# Fitting an antibody Fv to Modifier of suppressor tRNAs

The site on Modifier of suppressor tRNAs posed a mixed chemical problem. Its strands exposed hydrophobic side chains, while nearby loops offered backbone groups, and lysines and acidic residues lay around the edges. A binder had to cover the greasy surface without burying polar groups that had no partner.

Target sequence: MYDVKRVIEICEEAYEKVEVVDMGNYTKIKTFYTKVCFFDEPCEMVCEYIVGVMESGIVVTRFKDKRMMVFKTIEEFSYWVGA

Starting Fv: VH: EVQLQQSGAELVRAGSSVKMSCKASGYTFTDASMNWVKQRPGQGLEWIGYIFPFNDNIKYNEKFKGKTTLTVDKSSSTAYMQLRSLTSEDSAVYFCARLNLPTFIYGFDYWGQGTTLTVSS VL: DIQMTQTTSSLSASLGDRVTISCRASQDIEDWLNWYQQKPDGTVKLLIYYSTDLQSGVPSRFSGSGSGTDYSLTISNLEQEDIATYFCQQSDDVHRTFGGGTKLEIK

Co-folded model of the target and the binder:
Amino acid sequence: MYDVKRVIEICEEAYEKVEVVDMGNYTKIKTFYTKVCFFDEPCEMVCEYIVGVMESGIVVTRFKDKRMMVFKTIEEFSYWVGA
Amino acid sequence: EVQLQQSGAELVRAGSSVKMSCKASGYTFTDASMNWVKQRPGQGLEWIGYIFPFNDNIKYNEKFKGKTTLTVDKSSSTAYMQLRSLTSEDSAVYFCARLNLPTFIYGFDYWGQGTTLTVSS
Amino acid sequence: DIQMTQTTSSLSASLGDRVTISCRASQDIEDWLNWYQQKPDGTVKLLIYYSTDLQSGVPSRFSGSGSGTDYSLTISNLEQEDIATYFCQQSDDVHRTFGGGTKLEIK
């Protein structure tokens, strides 16, 4: 079973700062870092994510982007964050 | 088609307990939290709490702690709310409402029809 | 708790009118504001989420606006079926709170 606490810990290790709001079945995560590119897009200052843990896996949506990413394991999520 | 079917109206005595149900269909039950909302006659809406069937995570509005117990039966896709030590202040319509993560809405997009509770002295 | 205030408890308007219902939060809720419609028979449906986004199946005469602490729901070209009570609700915090509601009646 996936633990939202572990998802948050991975984000805290990868970014300079995160702000977290637990909403129950999803978590709002703001990530902050300097002009180092974040995965597929330049991260200018702040990126906002919606993260949920469900039977299908770890579901991540960048806020206002209607594309959902699903990670089957915490290791896949960790790799995605570090990339 | 998403549907939330609530159990029928209840007439109960003060001091007793009641357990009402909300049967969900048309979506993956474990992908959404089930929220409960109280409405007294002619009054506004008050959030009671949620239960997230995926991991049984529960949160109550502090005002309803001690009064309320939320449970789910995953095999029947049914959420339950039990109210104890009933008083006339508990007479209200009670709604279940889902908050579904995959829809990207982050609001209560579907509501049950409501269960009317009348507490007699 | 984040308090939500709808200062107007009831409105009367004519068919075809444009009405605006206001909602104020006790703190900045970063556009995490939903609008619900409760028909006279008691049924509740979501109209608008995230301040401005229209729920599927809701007529385009409904629109949301606002930011920070002040939000509005606008109904243009009022129709008979719009007789209802309208509630705002914040989802900035896990403890969701609702405004007191605004009852809309047609003259």
């Amino acid at each position: 079973m996936y633990d939202v606490k572990r998802v948050i810990e991975i984000c805290e290790e990868a970014y300079e700062k995160v702000e977290v709001v637990d909403m129950g079945n999803y978590t709002k995560i703001k990530t902050f870092y300097t002009k180092v590119c974040f995965f597929d897009e330049p991260c200018e200052m702040v990126c906002e994510y919606i993260v949920g843990v469900m039977e299908s896996g770890i579901v991540v949506t960048r806020f206002k982007d209607k594309r959902m990413m699903v990670f089957k394991t915490i290791e896949e999520f960790s790799y995605w964050v570090g990339a | 088609e998403v549907q939330l079917q609530q159990s029928g109206a209840e007439l109960v005595r003060a001091g007793s307990s009641v357990k009402m149900s909300c049967k969900a269909s048309g979506y993956t039950f474990t992908d959404a939290s089930m929220n409960w909302v109280k409405q007294r006659p002619g009054q506004g809406l008050e959030w009671i709490g949620y239960i997230f069937p995926f991991n049984d995570n529960i949160k109550y509005n502090e005002k309803f702690k001690g009064k309320t117990t939320l449970t789910v039966d995953k095999s029947s896709s049914t959420a339950y709310m039990q109210l104890r030590s009933l008083t006339s202040e508990d007479s209200a319509v009670y709604f279940c409402a889902r908050l579904n993560l995959p829809t990207f809405i982050y609001g209560f997009d579907y509501w049950g029809q409501g269960t009317t509770l009348t507490v007699s002295s | 708790d984040i308090q939500m205030t709808q200062t107007t408890s009831s409105l009367s308007a004519s068919l075809g009118d444009r009405v605006t219902i206001s909602c104020r939060a006790s703190q900045d809720i970063e556009d995490w504001l939903n609008w619900y419609q409760q028909k006279p028979d008691g049924t509740v449906k979501l109209l608008i989420y995230y301040s401005t986004d229209l729920q599927s199946g809701v007529p385009s005469r409904f629109s949301g606006s606002g930011s920070g602490t002040d939000y509005s729901l606008t109904i243009s070209n009022l129709e008979q079926e719009d007789i209802a009570t309208y509630f705002c609700q914040q989802s900035d915090d896990v403890h969701r709170t609702f405004g007191g509601g605004t009852k809309l009646e047609i003259k």

Nothing was measured in the laboratory: both the structures and the effect of each change were computed. HC and LC denote the binder's heavy and light chains, each numbered sequentially. Every candidate was made from, and compared with, the working design, the best one up to that point.

## HC L99P/Y106F and LC V94P

The first candidate combined HC L99P/Y106F with LC V94P and gave a large predicted loss. In CDR-H3, HC L99 had made a backbone hydrogen bond to target N25 and, like HC Y106, had rested against target Y26. LC V94, in CDR-L3, had touched target M23.

The candidate could not be placed reliably on the target. Proline restricts the backbone and lacks an amide hydrogen, so either proline could have disturbed its loop, but no single change could be blamed. The starting Fv remained the working design.

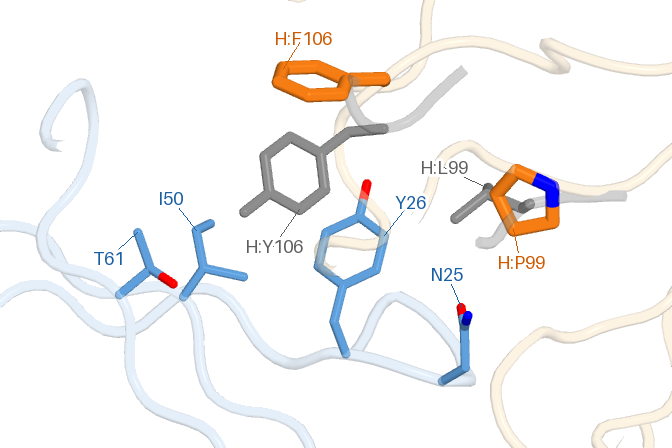
HC L99P/Y106F laid onto the earlier pose near target N25, Y26, I50 and T61, with old side chains gray, new ones orange and target residues blue. Only one of the repeated predictions is pictured each time, with dashes for its possible hydrogen bonds; the text goes by what most predictions agree on, which may be fewer bonds.

## HC S33N/N100S

HC S33N/N100S was predicted to be harmful and was dropped. HC S33, in CDR-H1, had sat against target N25, whereas HC N100, in CDR-H3, had no consistent partner. The larger asparagine at HC 33 may have crowded the target loop, or the serine may have altered CDR-H3. Without a dependable pose, both ideas remained conjecture.

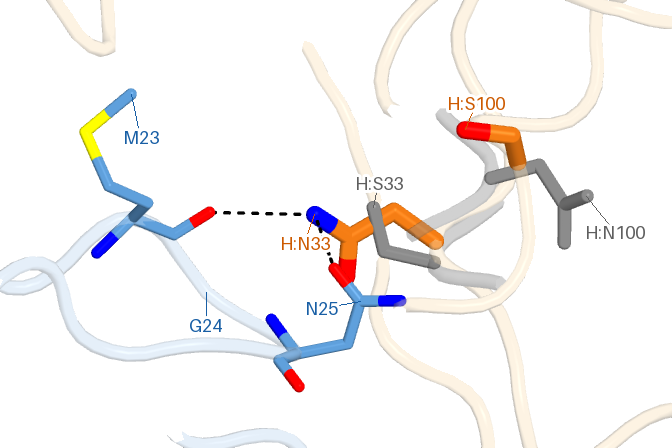
HC S33N/N100S beside target M23, G24 and N25.

## LC S91E

With LC S91E, predicted affinity rose. The short serine in CDR-L3 had only grazed target M23, Y26 and K28. Glutamate lay against M23, hydrogen-bonded to Y26 and made a backbone hydrogen bond with K28. Its longer reach probably let it fill space and find a polar partner at once. Although HC F104 lost contact with target T61 and K66, this candidate became the working design.

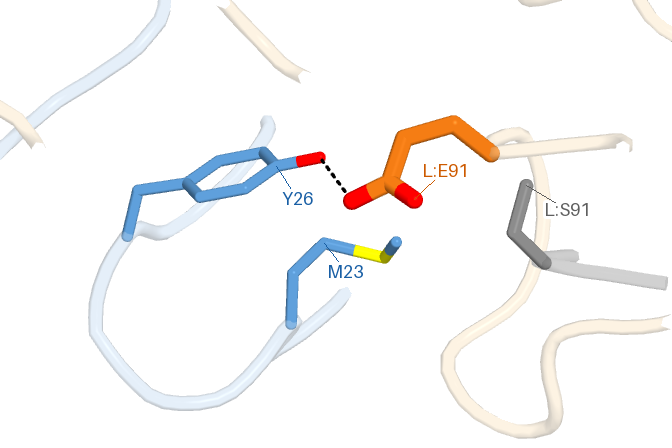
LC S91E with target M23 and Y26.

## HC Y50R/L101N and LC T52L

Together, HC Y50R/L101N and LC T52L underperformed in silico. In CDR-H2, arginine traded the tyrosine's packing on target M23 and G24 for a hydrogen bond to the M23 backbone. In CDR-H3, HC L101 had covered target N25, Y26, G52 and V53, but asparagine touched only M54. The new CDR-L2 leucine reached target K66.

Putting a polar amide on a largely nonpolar patch was a plausible cause of the loss, though it was not tested alone. None of the changes was kept.

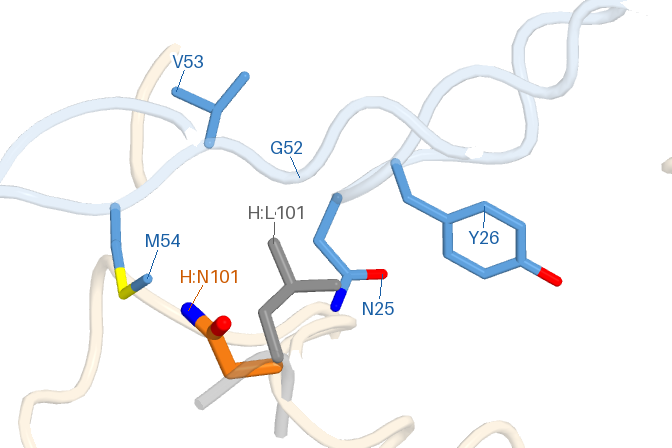
HC L101N with target N25, Y26, G52, V53 and M54.

## HC T28R

HC T28R was predicted to be harmless, with no benefit either. In CDR-H1, threonine and arginine both lay against target E55. The opposite charges formed no salt bridge, and HC D31 lost its packing on E55. Nearness to an acid was apparently not enough, and threonine stayed.

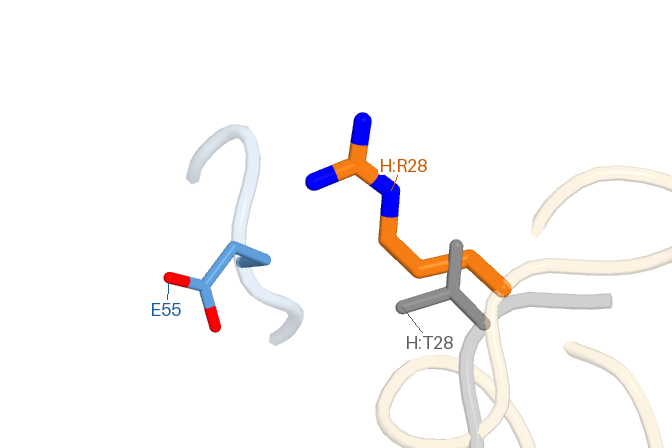
HC T28R next to target E55.

## LC D31F

Predicted affinity held steady with LC D31F. The CDR-L1 aspartate had formed a salt bridge with target K66. Phenylalanine gave this up but still leaned on the lysine, and LC Y50 gained packing and a backbone hydrogen bond there. The new contacts may have offset the lost charge pair, or the pair may have been worth little. The change was not adopted.

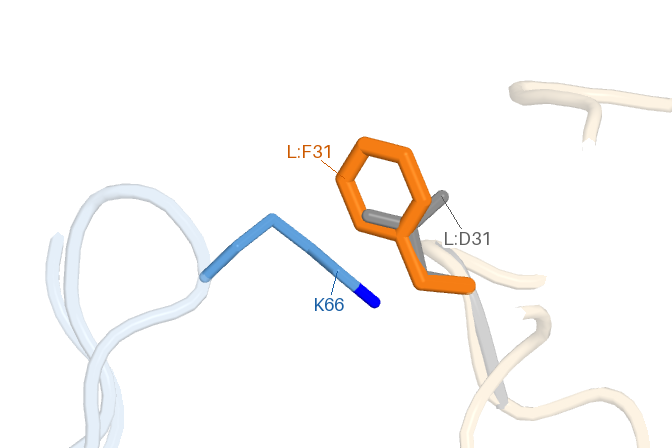
LC D31F next to target K66.

## HC T28E and LC W32L

Pairing HC T28E with LC W32L sent predicted affinity sharply down. LC W32, in CDR-L1, had spread across target K28, E48 and I50 and hydrogen-bonded to E48. Leucine offers neither that broad face nor a side-chain donor. The HC glutamate, meanwhile, put a negative charge where threonine had touched target E55. No trustworthy pose emerged, so lost packing and repulsion both remained possible causes. The pair was discarded.

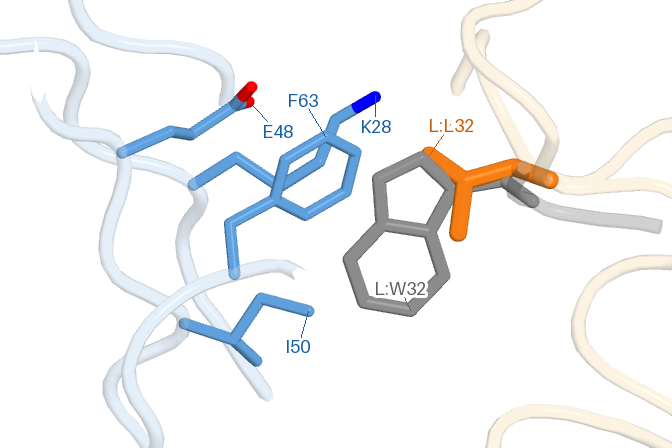
LC W32L with target K28, E48, I50 and F63.

## LC D93E

LC D93E gave neither a predicted gain nor a loss. Both acids merely brushed target M23 from CDR-L3, so the extra methylene found little to do. Neighboring LC D92 lost its salt bridge to target K28 at no evident cost. The working design was unchanged.

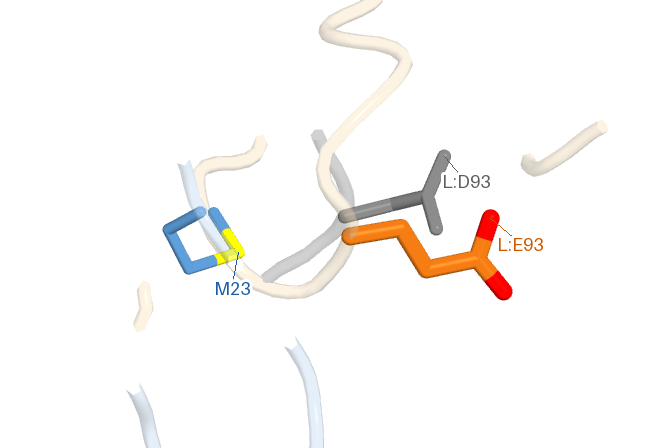
LC D93E near target M23.

## HC F52Y

The HC F52Y candidate was predicted to bind more tightly. The CDR-H2 ring still packed on target N25, and the tyrosine added a hydrogen bond to the backbone of target V53. The likely benefit was a hydroxyl held near a backbone partner by a ring that already fitted. HC T28 and D31 let go of target E55, while HC F54 picked it up. The tyrosine was carried forward.

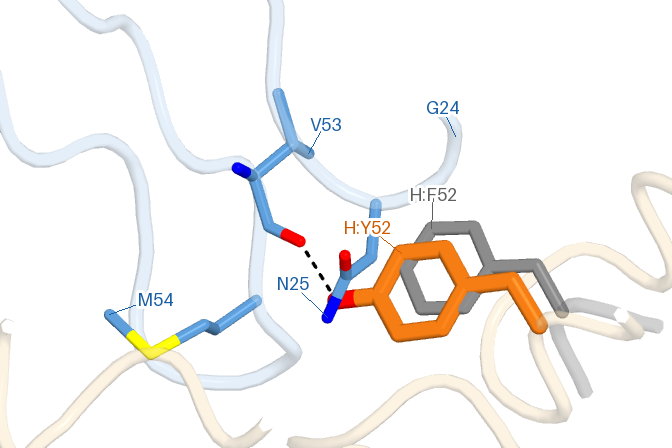
HC F52Y with target G24, N25, V53 and M54.

## HC L101F and LC V94A

HC L101F combined with LC V94A outperformed the working design in silico. Leucine had touched target N25, Y26, G52 and M54. Phenylalanine left N25, kept the others and extended to I50, V51 and V59, a hydrophobic stretch of strand well suited to a flat ring. LC A94 still touched target M23, as valine had, and HC N57 gained a hydrogen bond to target D22.

The wider packing was the most visible explanation, but the alanine's share could not be separated from it. Both changes entered the working design.

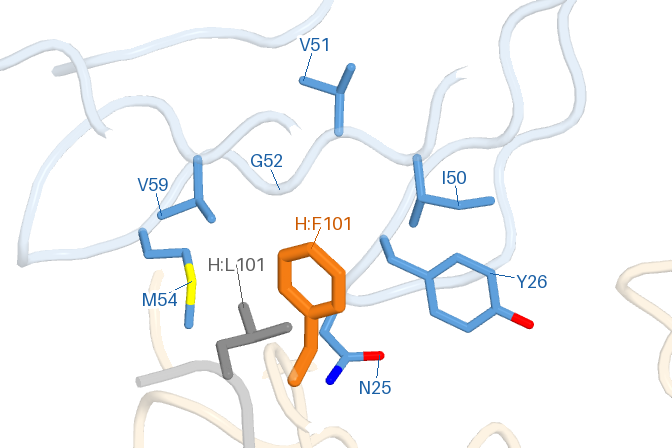
HC L101F with target N25, Y26, I50, V51, G52, M54 and V59.

## HC Y52L

Predicted affinity fell with HC Y52L. Leucine kept the contact with target N25 but lost the packing on G24 and the hydrogen bond to the V53 backbone. Nearby, HC N57 lost its hydrogen bonds to target D22 and G24. Hydrophobicity alone evidently could not replace the ring and its hydroxyl, so tyrosine was retained.

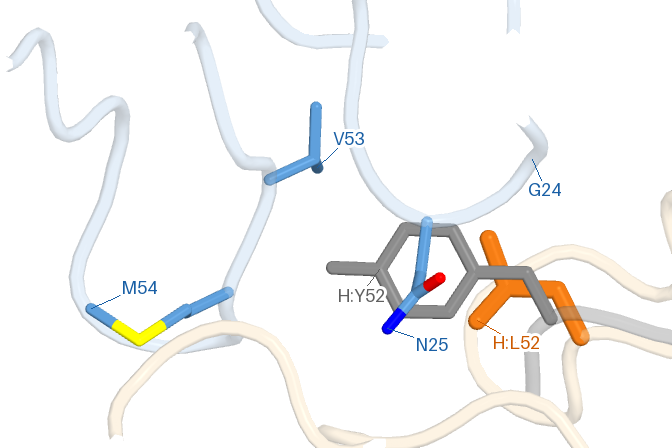
HC Y52L with target G24, N25, V53 and M54.

## LC W32I/R96W

LC W32I/R96W was predicted to be very harmful. LC W32 had covered target K28, I50 and F63, and LC R96, in CDR-L3, had hydrogen-bonded to the backbone of target M23. The candidate shrank the first side chain and replaced the flexible second one with a rigid ring system. Its pose was too uncertain to interpret, and it was rejected. The result echoed the earlier replacement of LC W32, but again a companion change prevented firm attribution.

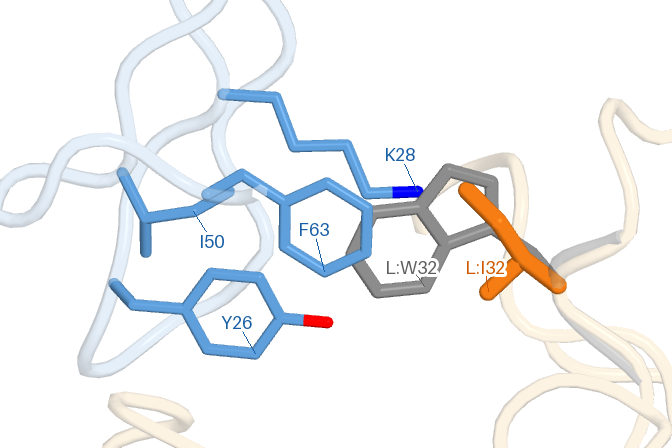
LC W32I laid onto the earlier pose near target Y26, K28, I50 and F63.

## HC Y52R

HC Y52R produced a large predicted loss. Arginine still packed on target G24 and N25, but bonded to the backbone of G24 instead of V53. HC N57 again lost its hydrogen bonds, and HC F54 left target M54. A flexible, charged side chain may have been costly to confine here, although the contacts did not fully explain the size of the drop. Tyrosine stayed.

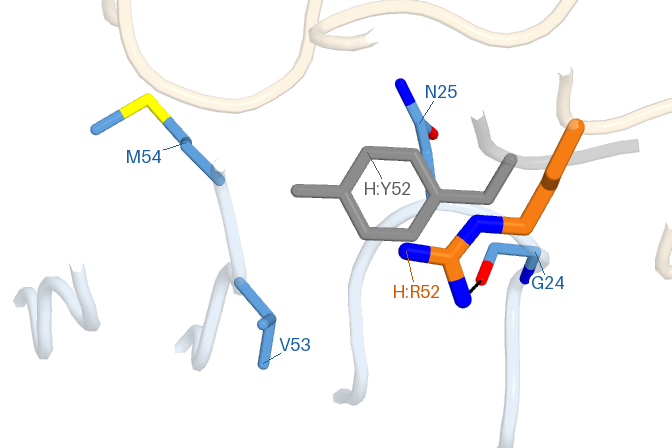
HC Y52R with target G24, N25, V53 and M54.

## HC Y106M

HC Y106M performed about as well as the working design in silico. Methionine kept this CDR-H3 position against target Y26 and F63 but no longer reached I50. Since HC F101 and LC W32 were already covering I50, that contact may have been redundant. An aromatic ring seemed unnecessary here, but with no gain the change was left out.

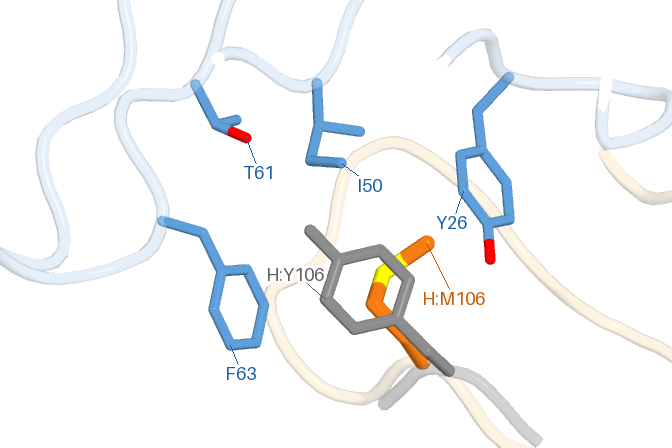
HC Y106M with target Y26, I50, T61 and F63.

## HC Y52W/L99I/N100R

HC Y52W/L99I/N100R was predicted to be neutral overall. Tryptophan packed on target N25 but lost G24 and the hydrogen bond to V53. Isoleucine preserved the leucine's backbone bond to target N25 and its packing on Y26, while arginine, like asparagine, scarcely met N25.

HC N57 lost its hydrogen bonds here too, so their absence did not always bring a predicted loss. A large ring may have been an adequate substitute at HC 52, or the other changes may have compensated. The set was not kept.

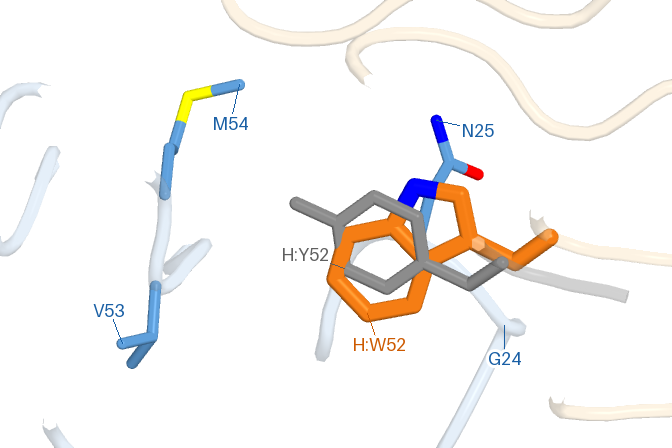
HC Y52W with target G24, N25, V53 and M54.

## HC S33T/Y106M and LC Y50I

Combining HC S33T/Y106M with LC Y50I left predicted affinity about level. Threonine lost the serine's hydrogen bond to target N25 but packed on both G24 and N25. Methionine touched only target Y26, giving up I50 and F63. In CDR-L2, isoleucine held the tyrosine's contact with target F63 and added K64, which also formed a salt bridge with LC D31. These exchanges appeared to balance, and the working design stood.

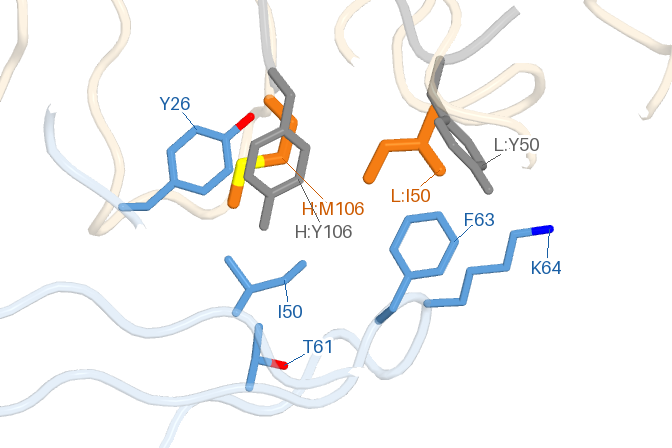
HC Y106M and LC Y50I with target Y26, I50, T61, F63 and K64.

## HC Y50T/F54Y/Y106L

HC Y50T/F54Y/Y106L gave a predicted gain. In CDR-H2, HC Y54 kept the phenylalanine's packing on target V53, M54 and E55, reached M1 and hydrogen-bonded to the backbone of Y2. Threonine at HC 50 largely withdrew from target M23 and G24, losing a hydrogen bond to the G24 backbone, while HC K59 gained a salt bridge with target D22. Leucine at HC 106 kept target Y26 and F63 but not I50.

The added hydroxyl recalled HC F52Y, and the smaller threonine may have made room for the lysine. Neither effect was isolated, and all three changes were kept.

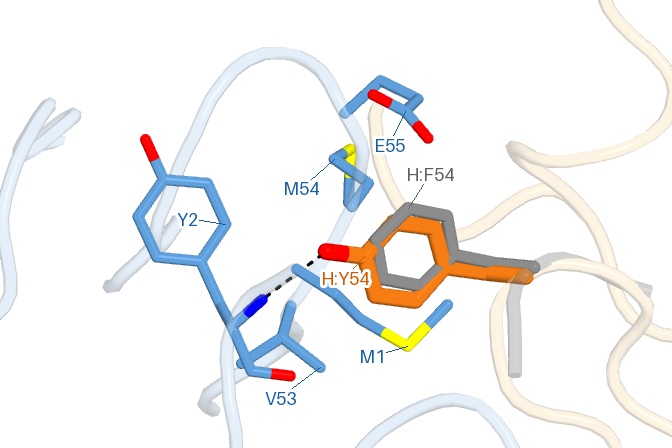
HC F54Y with target M1, Y2, V53, M54 and E55.

## The final design

That candidate was the best overall. It carried HC Y50T/F52Y/F54Y/L101F/Y106L and LC S91E/V94A, had a confidently modelled interface, and was predicted to bind far more tightly than the starting Fv.

Final Fv: VH: EVQLQQSGAELVRAGSSVKMSCKASGYTFTDASMNWVKQRPGQGLEWIGTIYPYNDNIKYNEKFKGKTTLTVDKSSSTAYMQLRSLTSEDSAVYFCARLNFPTFILGFDYWGQGTTLTVSS VL: DIQMTQTTSSLSASLGDRVTISCRASQDIEDWLNWYQQKPDGTVKLLIYYSTDLQSGVPSRFSGSGSGTDYSLTISNLEQEDIATYFCQQEDDAHRTFGGGTKLEIK

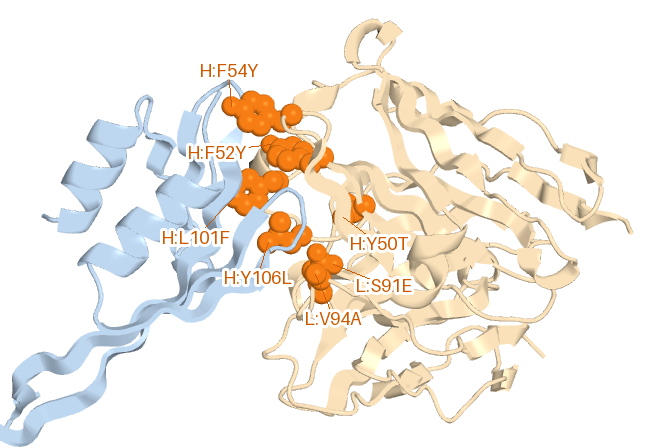
The final complex, with the target pale blue, the binder pale orange and side chains that differ from the start shown as orange spheres.

## What the predictions favor at this site

The predictions favored broad hydrophobic cover over target Y26, I50, M54, V59 and F63. HC F101 and LC W32 supplied much of it, helped by HC F104, while methionine or leucine could serve at HC 106. Support for HC F101 and LC W32 came only from combined changes.

Around that core, they favored side chains that both packed and hydrogen-bonded. The clearest cases, each tested alone, were LC E91 reaching target Y26 and HC Y52 reaching the backbone of target V53. HC Y54 followed the same pattern at target Y2. The final model also retained the backbone bond from HC L99 to target N25 and the bond from LC R96 to the target M23 backbone.

The predictions argued against leucine and especially arginine at HC 52. More tentatively, they discouraged a polar residue at HC 101, smaller side chains at LC 32, and proline at HC 99 or LC 94. Adjusting peripheral charged residues at HC 28, LC 31 or LC 93, one at a time, brought no predicted benefit.